Student: The target is the putative pre-16S rRNA nuclease from Aster yellows witches'-broom phytoplasma.

Target sequence: MLNCQNNASLGLDLGEKTLGIALSQTGIIAQNLKTIFFDTHKYDQLIAPLQKIISQYQIKKIILGYPKHMNNDIGIKAKISNYFKKTLENKFGQVKVILWDERLSTVQAIQILKTNNKKKGKILQMKDEIAASIILQNYLDYIKLHPNKEN

Starting minibinder sequence: SEEEKKAKVKKLNEIIDGLVKLQKAVNAVFAYLLKTIDKIDEANEGASDKVQDAIADMFFSAYRFQQALTRGVQKAIYDTQKMIEAVRAQ

Predicted structure:
């Protein structure tokens, strides 16, 4: 009857046409899962594929990247993230959605994929999945050090 | 006994700690592979589409390898967590 380590979670990196997805079944490490493509501004296209993933892995938490400006001002991308959070909460009522500052994870993803092989769409897909995994891993590492912040 | 449970859980948590260290090593190998492939890409800047496709395939092979290892580590941690739950439920 203790705090369950079985809380599976997703990390999400929402772009204009892509959603990078990472998974943690253990609450300890993140793994890259997949990228979902969608039409610009058509966020409802993401609901059906996310429902399948949520059901398959019994997801309890979604960690959604939250892009702030360098000085913490809220930009257009942050407003889109807030909208998407509300959409997810409305559609997946049993899933807790947590916004997570992605500025550091974006820098790390760029540093890892600092190649000039920009000509391949698969590299972009890989960057999105790595970014999602970094977002999720940073959250998991933070919660490990601050267990009272999990709620 | 309660002391036997605590000792078993301690050993299982040490296994998880080892698996986390293994994951860090997996990530370090992946970073090294990416750096090496990046140097190959730089040395072949402006090369034919066929050469550029081969370099991209090296990136994906390294990525898929890291993914497969990470899935294995995740499963091992998950199974160990289930063992801890079973011990505590006795």
């Amino acid at each position: 009857m203790l705090n369950c380590q079985n809380n599976a979670s997703l990390g999400l990196d929402l772009g204009e046409k892509t959603l990078g997805i990472a998974l943690s079944q253990t609450g300890i490490i993140a793994q890259n899962l997949k990228t979902i493509f969608f039409d610009t501004h058509k966020y409802d296209q993401l609901i059906a594929p996310l429902q399948k993933i949520i059901s398959q892995y019994q997801i309890k938490k979604i960690i959604l990247g939250y892009p702030k400006h360098m000085n913490n001002d809220i930009g257009i991308k942050a407003k889109i993230s807030n909208y998407f959070k509300k959409t997810l909460e409305n559609k997946f009522g049993q899933v807790k959605v947590i916004l997570w500052d992605e500025r550091l994870s974006t820098v790390q993803a760029i540093q890892i994929l600092k190649t000039n092989n920009k000509k391949k769409g698969k590299i972009l897909q890989m960057k999105d999945e790595i970014a999602a995994s970094i977002i999720l891993q940073n959250y998991l590492d933070y919660i490990k050090l601050h267990p009272n912040k999990e709620n | 006994s309660e002391e036997e449970k605590k000792a078993k859980v301690k050993k299982l948590n040490e296994i998880i700690d080892g698996l986390v260290k293994l994951q860090k090593a997996v990530n370090a190998v992946f970073a090294y592979l990416l750096k090496t492939i990046d140097k190959i890409d730089e040395a072949n800047e402006g090369a034919s589409d066929k050469v550029q496709d081969a370099i991209a395939d090296m990136f994906f092979s390294a990525y898929r390898f890291q993914q497969a290892l990470t899935r294995g580590v995740q499963k091992a941690i998950y199974d160990t967590q289930k063992m801890i739950e079973a011990v505590r439920a006795q």

All structures and binding changes here are computed predictions, unconfirmed by measurement.

What does the binder substitution D38→Q do?

Tutor: Predicted affinity increases, and this design becomes the running best. On helix 1, aspartate only grazes target K114, whereas glutamine rests against target I112. Binder D41 also gains contact with target L113 and a hydrogen bond to the K114 backbone. A neutral side chain may sit more comfortably beside this partly hydrophobic loop.

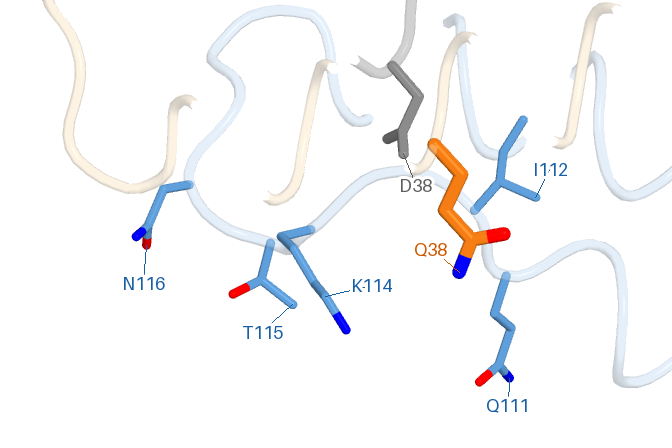
D38→Q beside target I112 and K114, with the old side chain gray, the new one orange and target residues blue. These views use one predicted model apiece and draw its polar contacts as dashes; the text goes by what most predictions agree on, which may be fewer bonds.

Student: What about Q74→V/K82→V?

Tutor: It scores far below the running best. On helix 2, Q74 hydrogen-bonds to target T26 and Q31 and to the backbone of T26 and I29. Valine touches I29 and Q31, but its side chain cannot make those bonds. Binder position 82 loses target C4, and the binder shifts. The lost bonds are a plausible cause, though neither substitution is isolated.

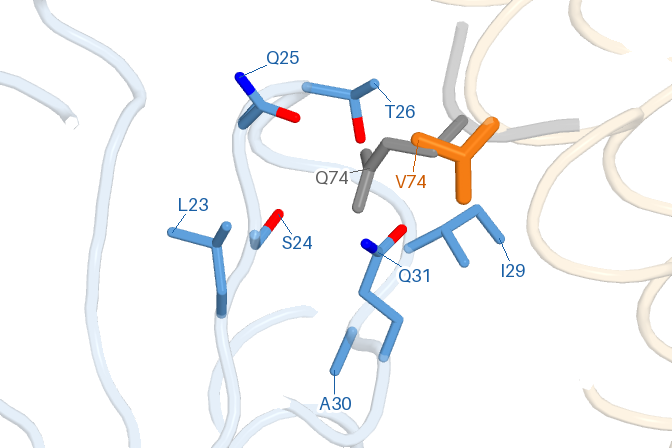
Q74→V with target T26, I29 and Q31.

Student: And Q23→M/Q38→L?

Tutor: Predicted binding is weaker. On helix 1, methionine keeps glutamine's contact with target I29, while L38 trades target I112 for A109 and L113. Binder F30 loses target I130, and binder F59 loses L113. The added hydrophobic groups may disturb existing packing, but either could be responsible.

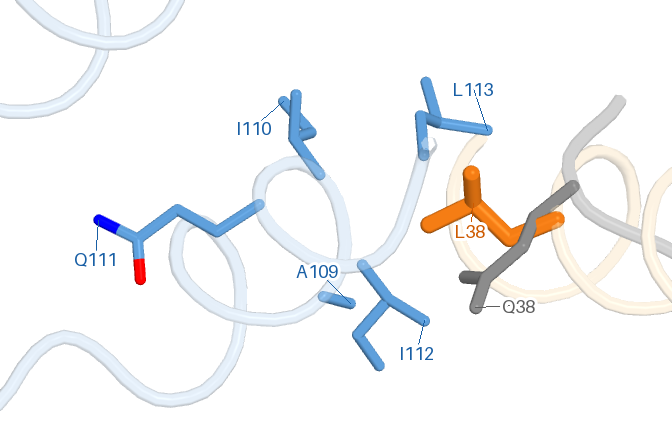
Q38→L beside target A109, I112 and L113.

Student: How does A56→D fare?

Tutor: It scores about level with the running best. Alanine on helix 2 hardly reaches the target; aspartate hydrogen-bonds to target N116 and lies against K119 and I123. Binder D41 loses its loop contacts and F59 loses target I123, perhaps cancelling the gain.

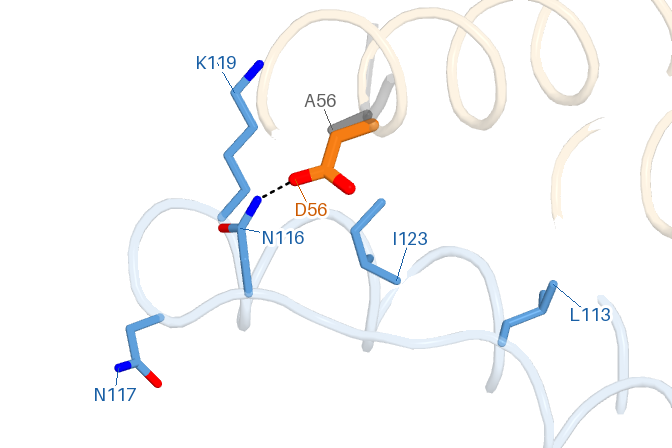
A56→D with target N116, K119 and I123.

Student: What happens with Q23→I/E42→D?

Tutor: The design is much less likely to bind, by the model. Isoleucine only brushes target I29, which glutamine sits firmly against. Further along helix 1, either acid at position 42 has little contact with target K114. Binder D41 loses its loop contacts and D57 its salt bridge to target K119. These indirect losses may matter, since the local changes hardly explain so large a drop.

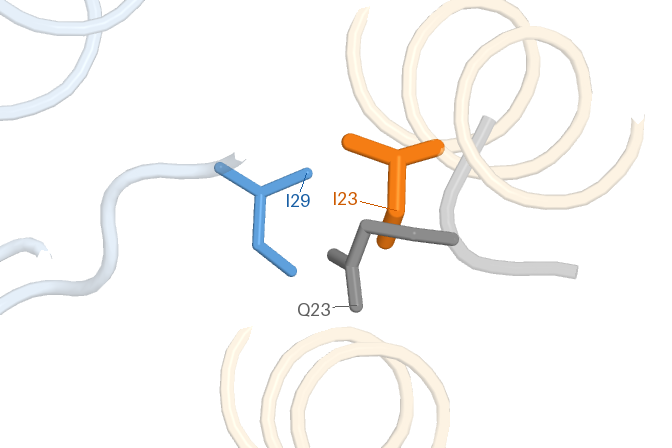
Q23→I next to target I29.

Student: What does Y63→H do?

Tutor: Predicted affinity is essentially unchanged, so tyrosine stays. At this helix 2 position, histidine preserves the packing against target N32, M126 and I130 and the hydrogen bond to E129, losing the bond to N32. Another polar ring seems able to do much the same job.

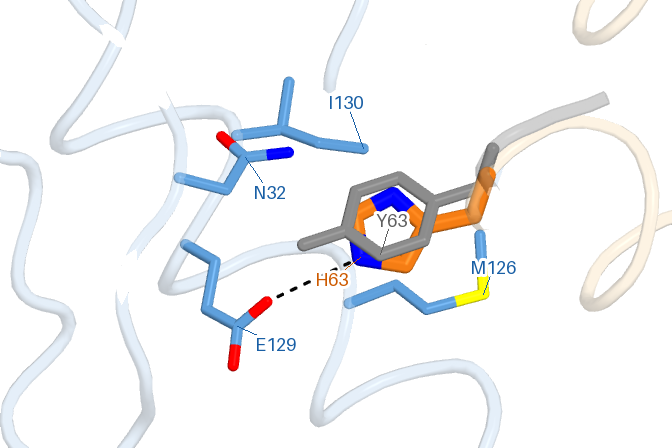
Y63→H among target N32, M126, E129 and I130.

Student: And Y63→L?

Tutor: Predicted affinity decreases sharply. Leucine still meets target M126 and I130 but loses tyrosine's hydrogen bonds to N32 and E129. The binder also shifts, and its F30 leaves target I130. The cost may come from that wider rearrangement, so the missing bonds need not be the cause.

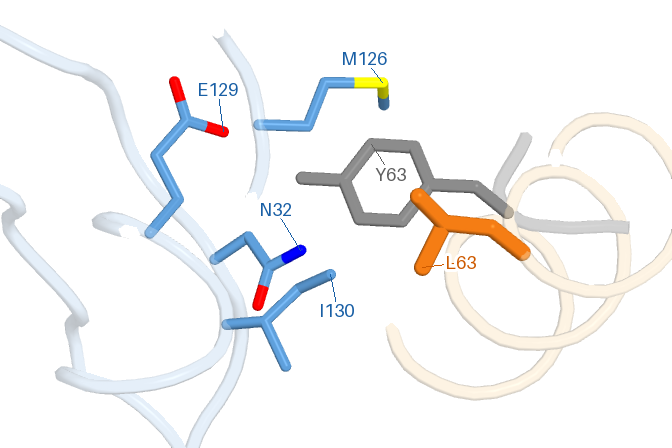
Y63→L with target N32, M126, E129 and I130.

Student: How does Q67→D compare?

Tutor: It scores above the running best and is carried forward with D38→Q. Glutamine on helix 2 only skims target N32, L33 and E129, while the shorter aspartate hydrogen-bonds to N32. Binder Y63 gives up its bond to that residue, but binder R71 gains one to its backbone, and F59 reaches target I130. Aspartate, a good hydrogen-bond acceptor, may help organize this polar patch.

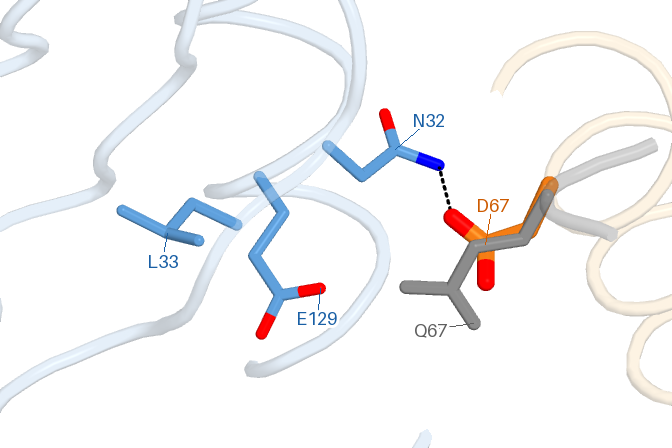
Q67→D near target N32, L33 and E129.

Student: What about Q81→H?

Tutor: Predicted binding is far weaker. Late in helix 2, glutamine lies against target T26 and hydrogen-bonds to its backbone. Histidine contacts target I28 instead, and binder D67 loses its bond to target N32. The rigid ring probably cannot place a donor where the flexible amide does.

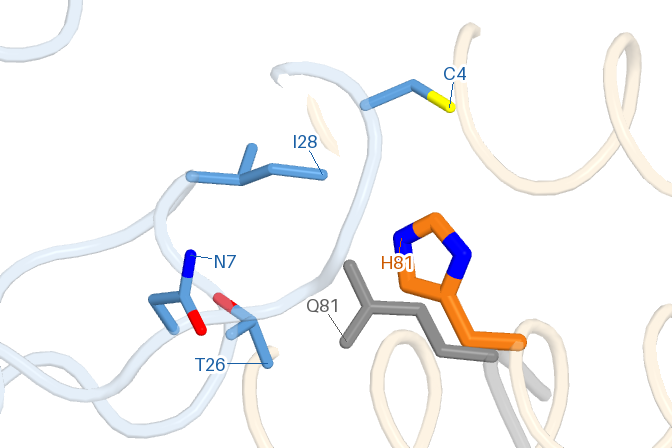
Q81→H with target T26 and I28.

Student: What comes of D41→Q/F60→I?

Tutor: Predicted affinity increases slightly, and both substitutions join the running best. On helix 1, Q41 keeps contact with target L113, and its backbone partner changes from K114 to L113. On helix 2, I60 retains phenylalanine's contacts with target K119, I123 and M126 but drops K122. A smaller hydrophobic group apparently suffices, though the gain cannot be assigned to either change.

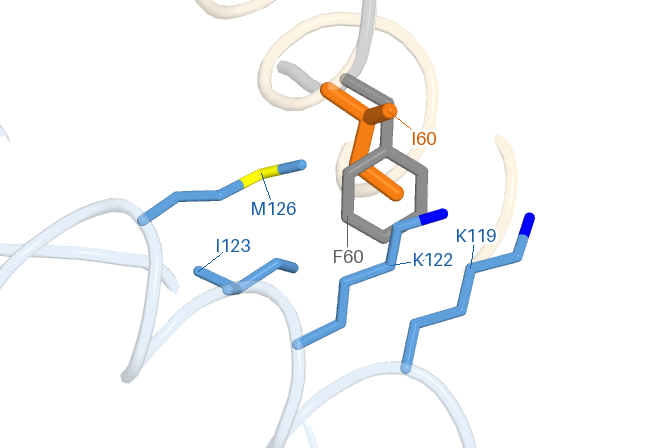
F60→I with target K119, K122, I123 and M126.

Student: And I77→Y?

Tutor: This design scores far below the running best. Isoleucine on helix 2 nestles against target T26 and I29; tyrosine meets T26 and I28 instead. Binder V73 also loses target I29, suggesting that the bulky ring spoils the fit against this loop.

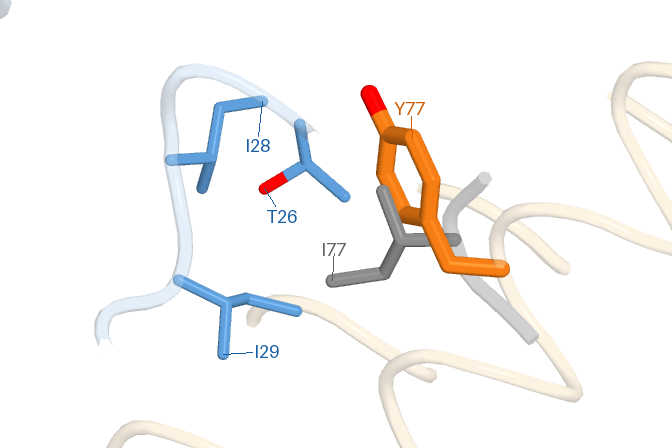
I77→Y beside target T26, I28 and I29.

Student: How about Q41→I/D53→W?

Tutor: Predicted binding is about as strong as before, and neither is kept. I41 gives up the backbone hydrogen bond to target L113 while touching I110 and L113. On helix 2, W53 exchanges a salt bridge with target K119 for contact with N117. New hydrogen bonds from binder Q38 and Q52 may compensate.

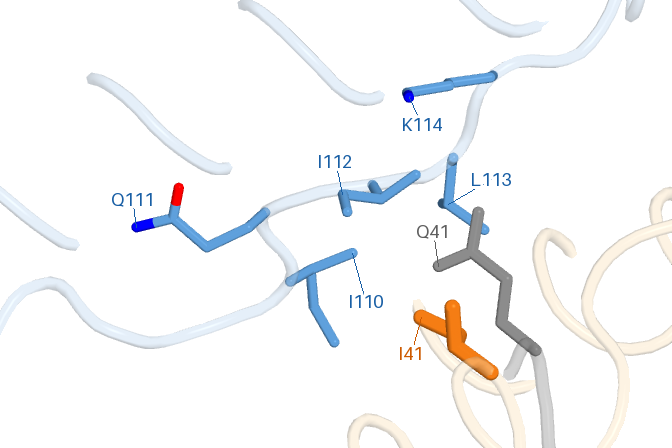
Q41→I beside target I110 and L113.

Student: What does A56→L do?

Tutor: There is no clear change in predicted affinity. Leucine reaches target T115 and I123, where alanine makes only glancing contacts, but binder F59 loses target L113. As with aspartate here, extra contact brings no evident benefit.

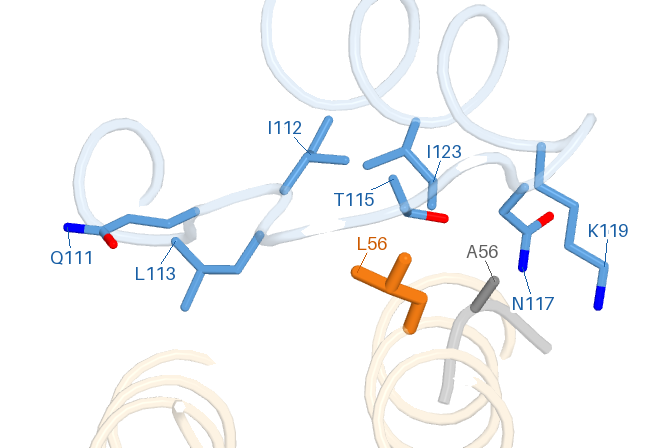
A56→L with target L113, T115 and I123.

Student: And Y63→V/V73→K?

Tutor: It scores roughly level with the running best, which stays. V63 keeps target M126 and I130 but loses N32 and E129, while K73 on helix 2 retains little of valine's contact with target I29. So the E129 bond appears dispensable here. The contacts do not explain why valine is tolerated when leucine is not, and the two designs also differ elsewhere.

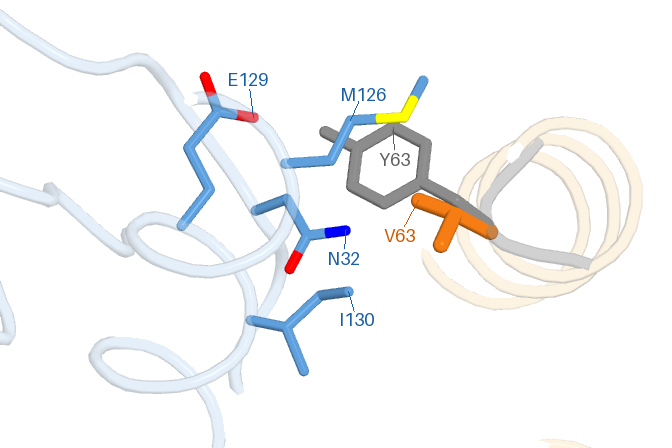
Y63→V among target N32, M126, E129 and I130.

Student: What happens with D53→L/R64→Q?

Tutor: By the model, it is about equally likely to bind. L53 replaces the salt bridge to target K119 with packing along N117, K118 and K119. On helix 2, Q64 removes a positive charge near target K122. Lost attraction and relieved repulsion may balance, or both may matter little.

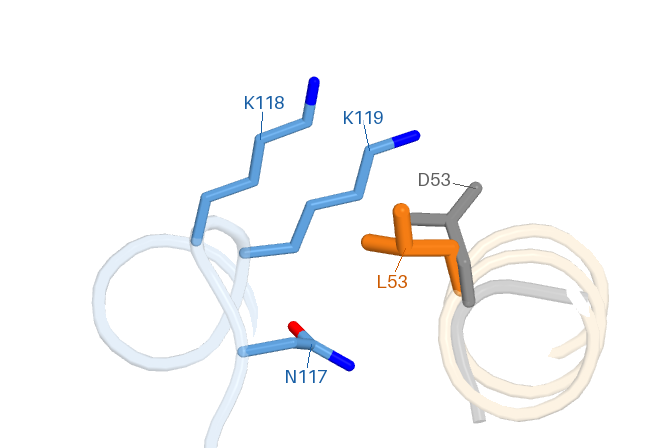
D53→L near target N117, K118 and K119.

Student: How does Y78→S fare?

Tutor: Predicted affinity holds about steady, and tyrosine stays. This helix 2 side chain only brushes target Q25 and T26, and serine is similarly peripheral, near Q5 and T26. The ring seems to contribute little.

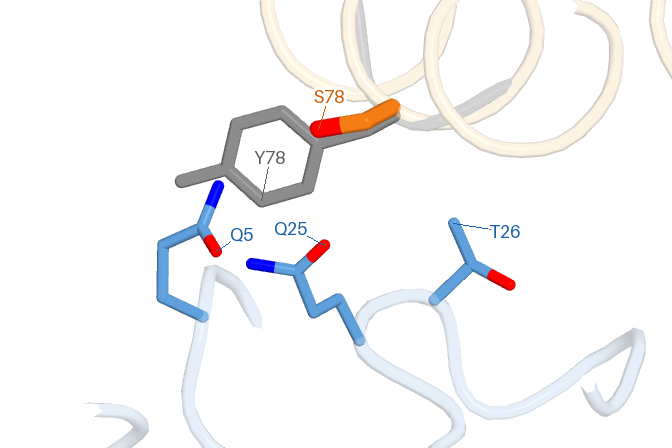
Y78→S with target Q5, Q25 and T26.

Student: What about V20→L/Q74→D?

Tutor: Predicted binding is much weaker. On helix 1, L20 rests against target I28 and I29, making more contact than valine. D74 keeps hydrogen bonds to target T26 and Q31 but loses those to the T26 and I29 backbone, and binder Q81 loses its backbone bond too. Aspartate, like valine, lacks glutamine's donor group. That could explain both results at position 74, although each involves a second substitution.

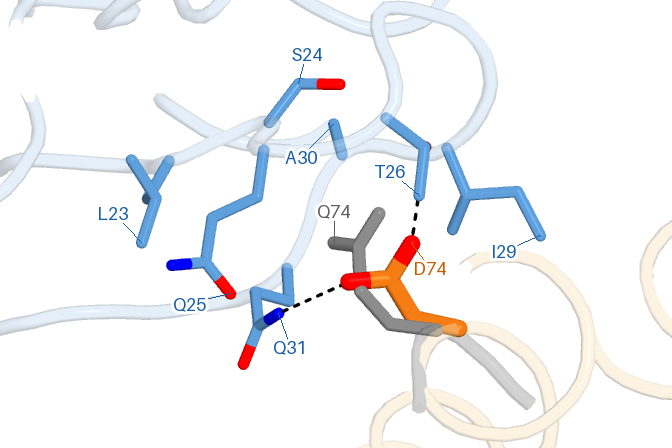
Q74→D beside target T26, I29 and Q31.

Student: And I77→Q?

Tutor: It scores slightly below the running best. Glutamine hydrogen-bonds to target T26 and touches I28 and I29, but binder Q74 loses its bond to the T26 backbone. Keeping isoleucine's contact with I29 may be why it costs less than tyrosine.

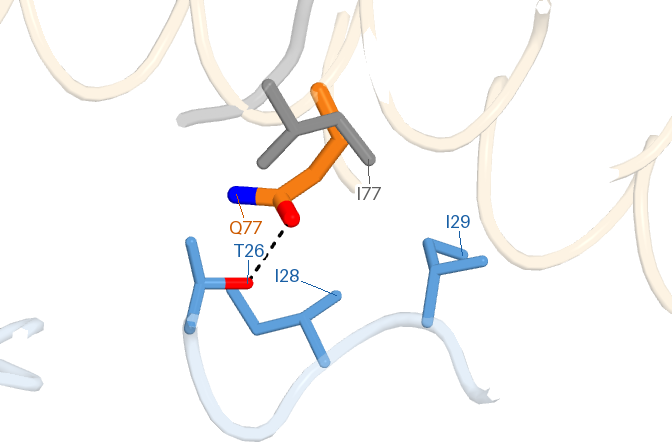
I77→Q with target T26, I28 and I29.

Student: Which design is best overall?

Tutor: The one carrying D38→Q/D41→Q/F60→I/Q67→D. Its predicted binding is far stronger than the start's, and its interface is modelled with confidence.

Final sequence: SEEEKKAKVKKLNEIIDGLVKLQKAVNAVFAYLLKTIQKIQEANEGASDKVQDAIADMFISAYRFQDALTRGVQKAIYDTQKMIEAVRAQ

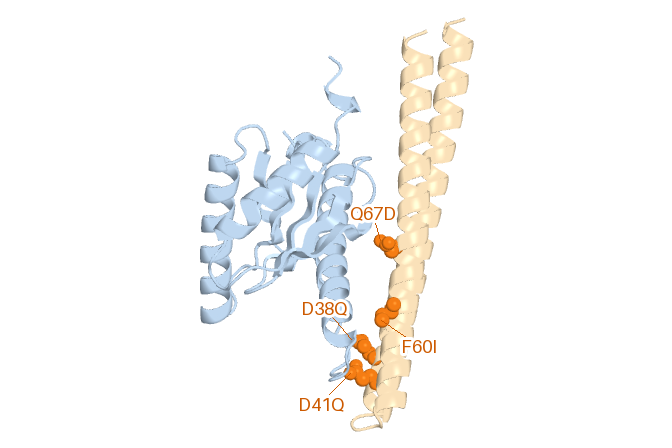
The final complex, with the target pale blue, the binder pale orange and side chains that differ from the start as orange spheres.

Student: What does this target want from a binder?

Tutor: At the target loop around T26 and I29, the predictions favor glutamines at binder positions 74 and 81, whose amides bond to the backbone, and a compact hydrophobic isoleucine at 77. Binder Q23 also lies against this loop. Beside target N32, they favor aspartate at 67, accompanied by hydrogen bonds from binder Q66 and R71.

Along the target helix bearing I123, M126 and I130, binder F30, F59, I60 and Y63 supply hydrophobic packing, with histidine an equal alternative at 63. Near target I112 and L113, the predictions favor glutamine over aspartate at 38, and perhaps at 41. Binder positions 53, 56, 64 and 78 appear tolerant.

They disfavor tyrosine at 77, histidine at 81, leucine at 63, and the paired substitutions that replace Q23 or Q74. Added bulk or a new contact seldom improves predicted binding when it displaces contacts the binder already has.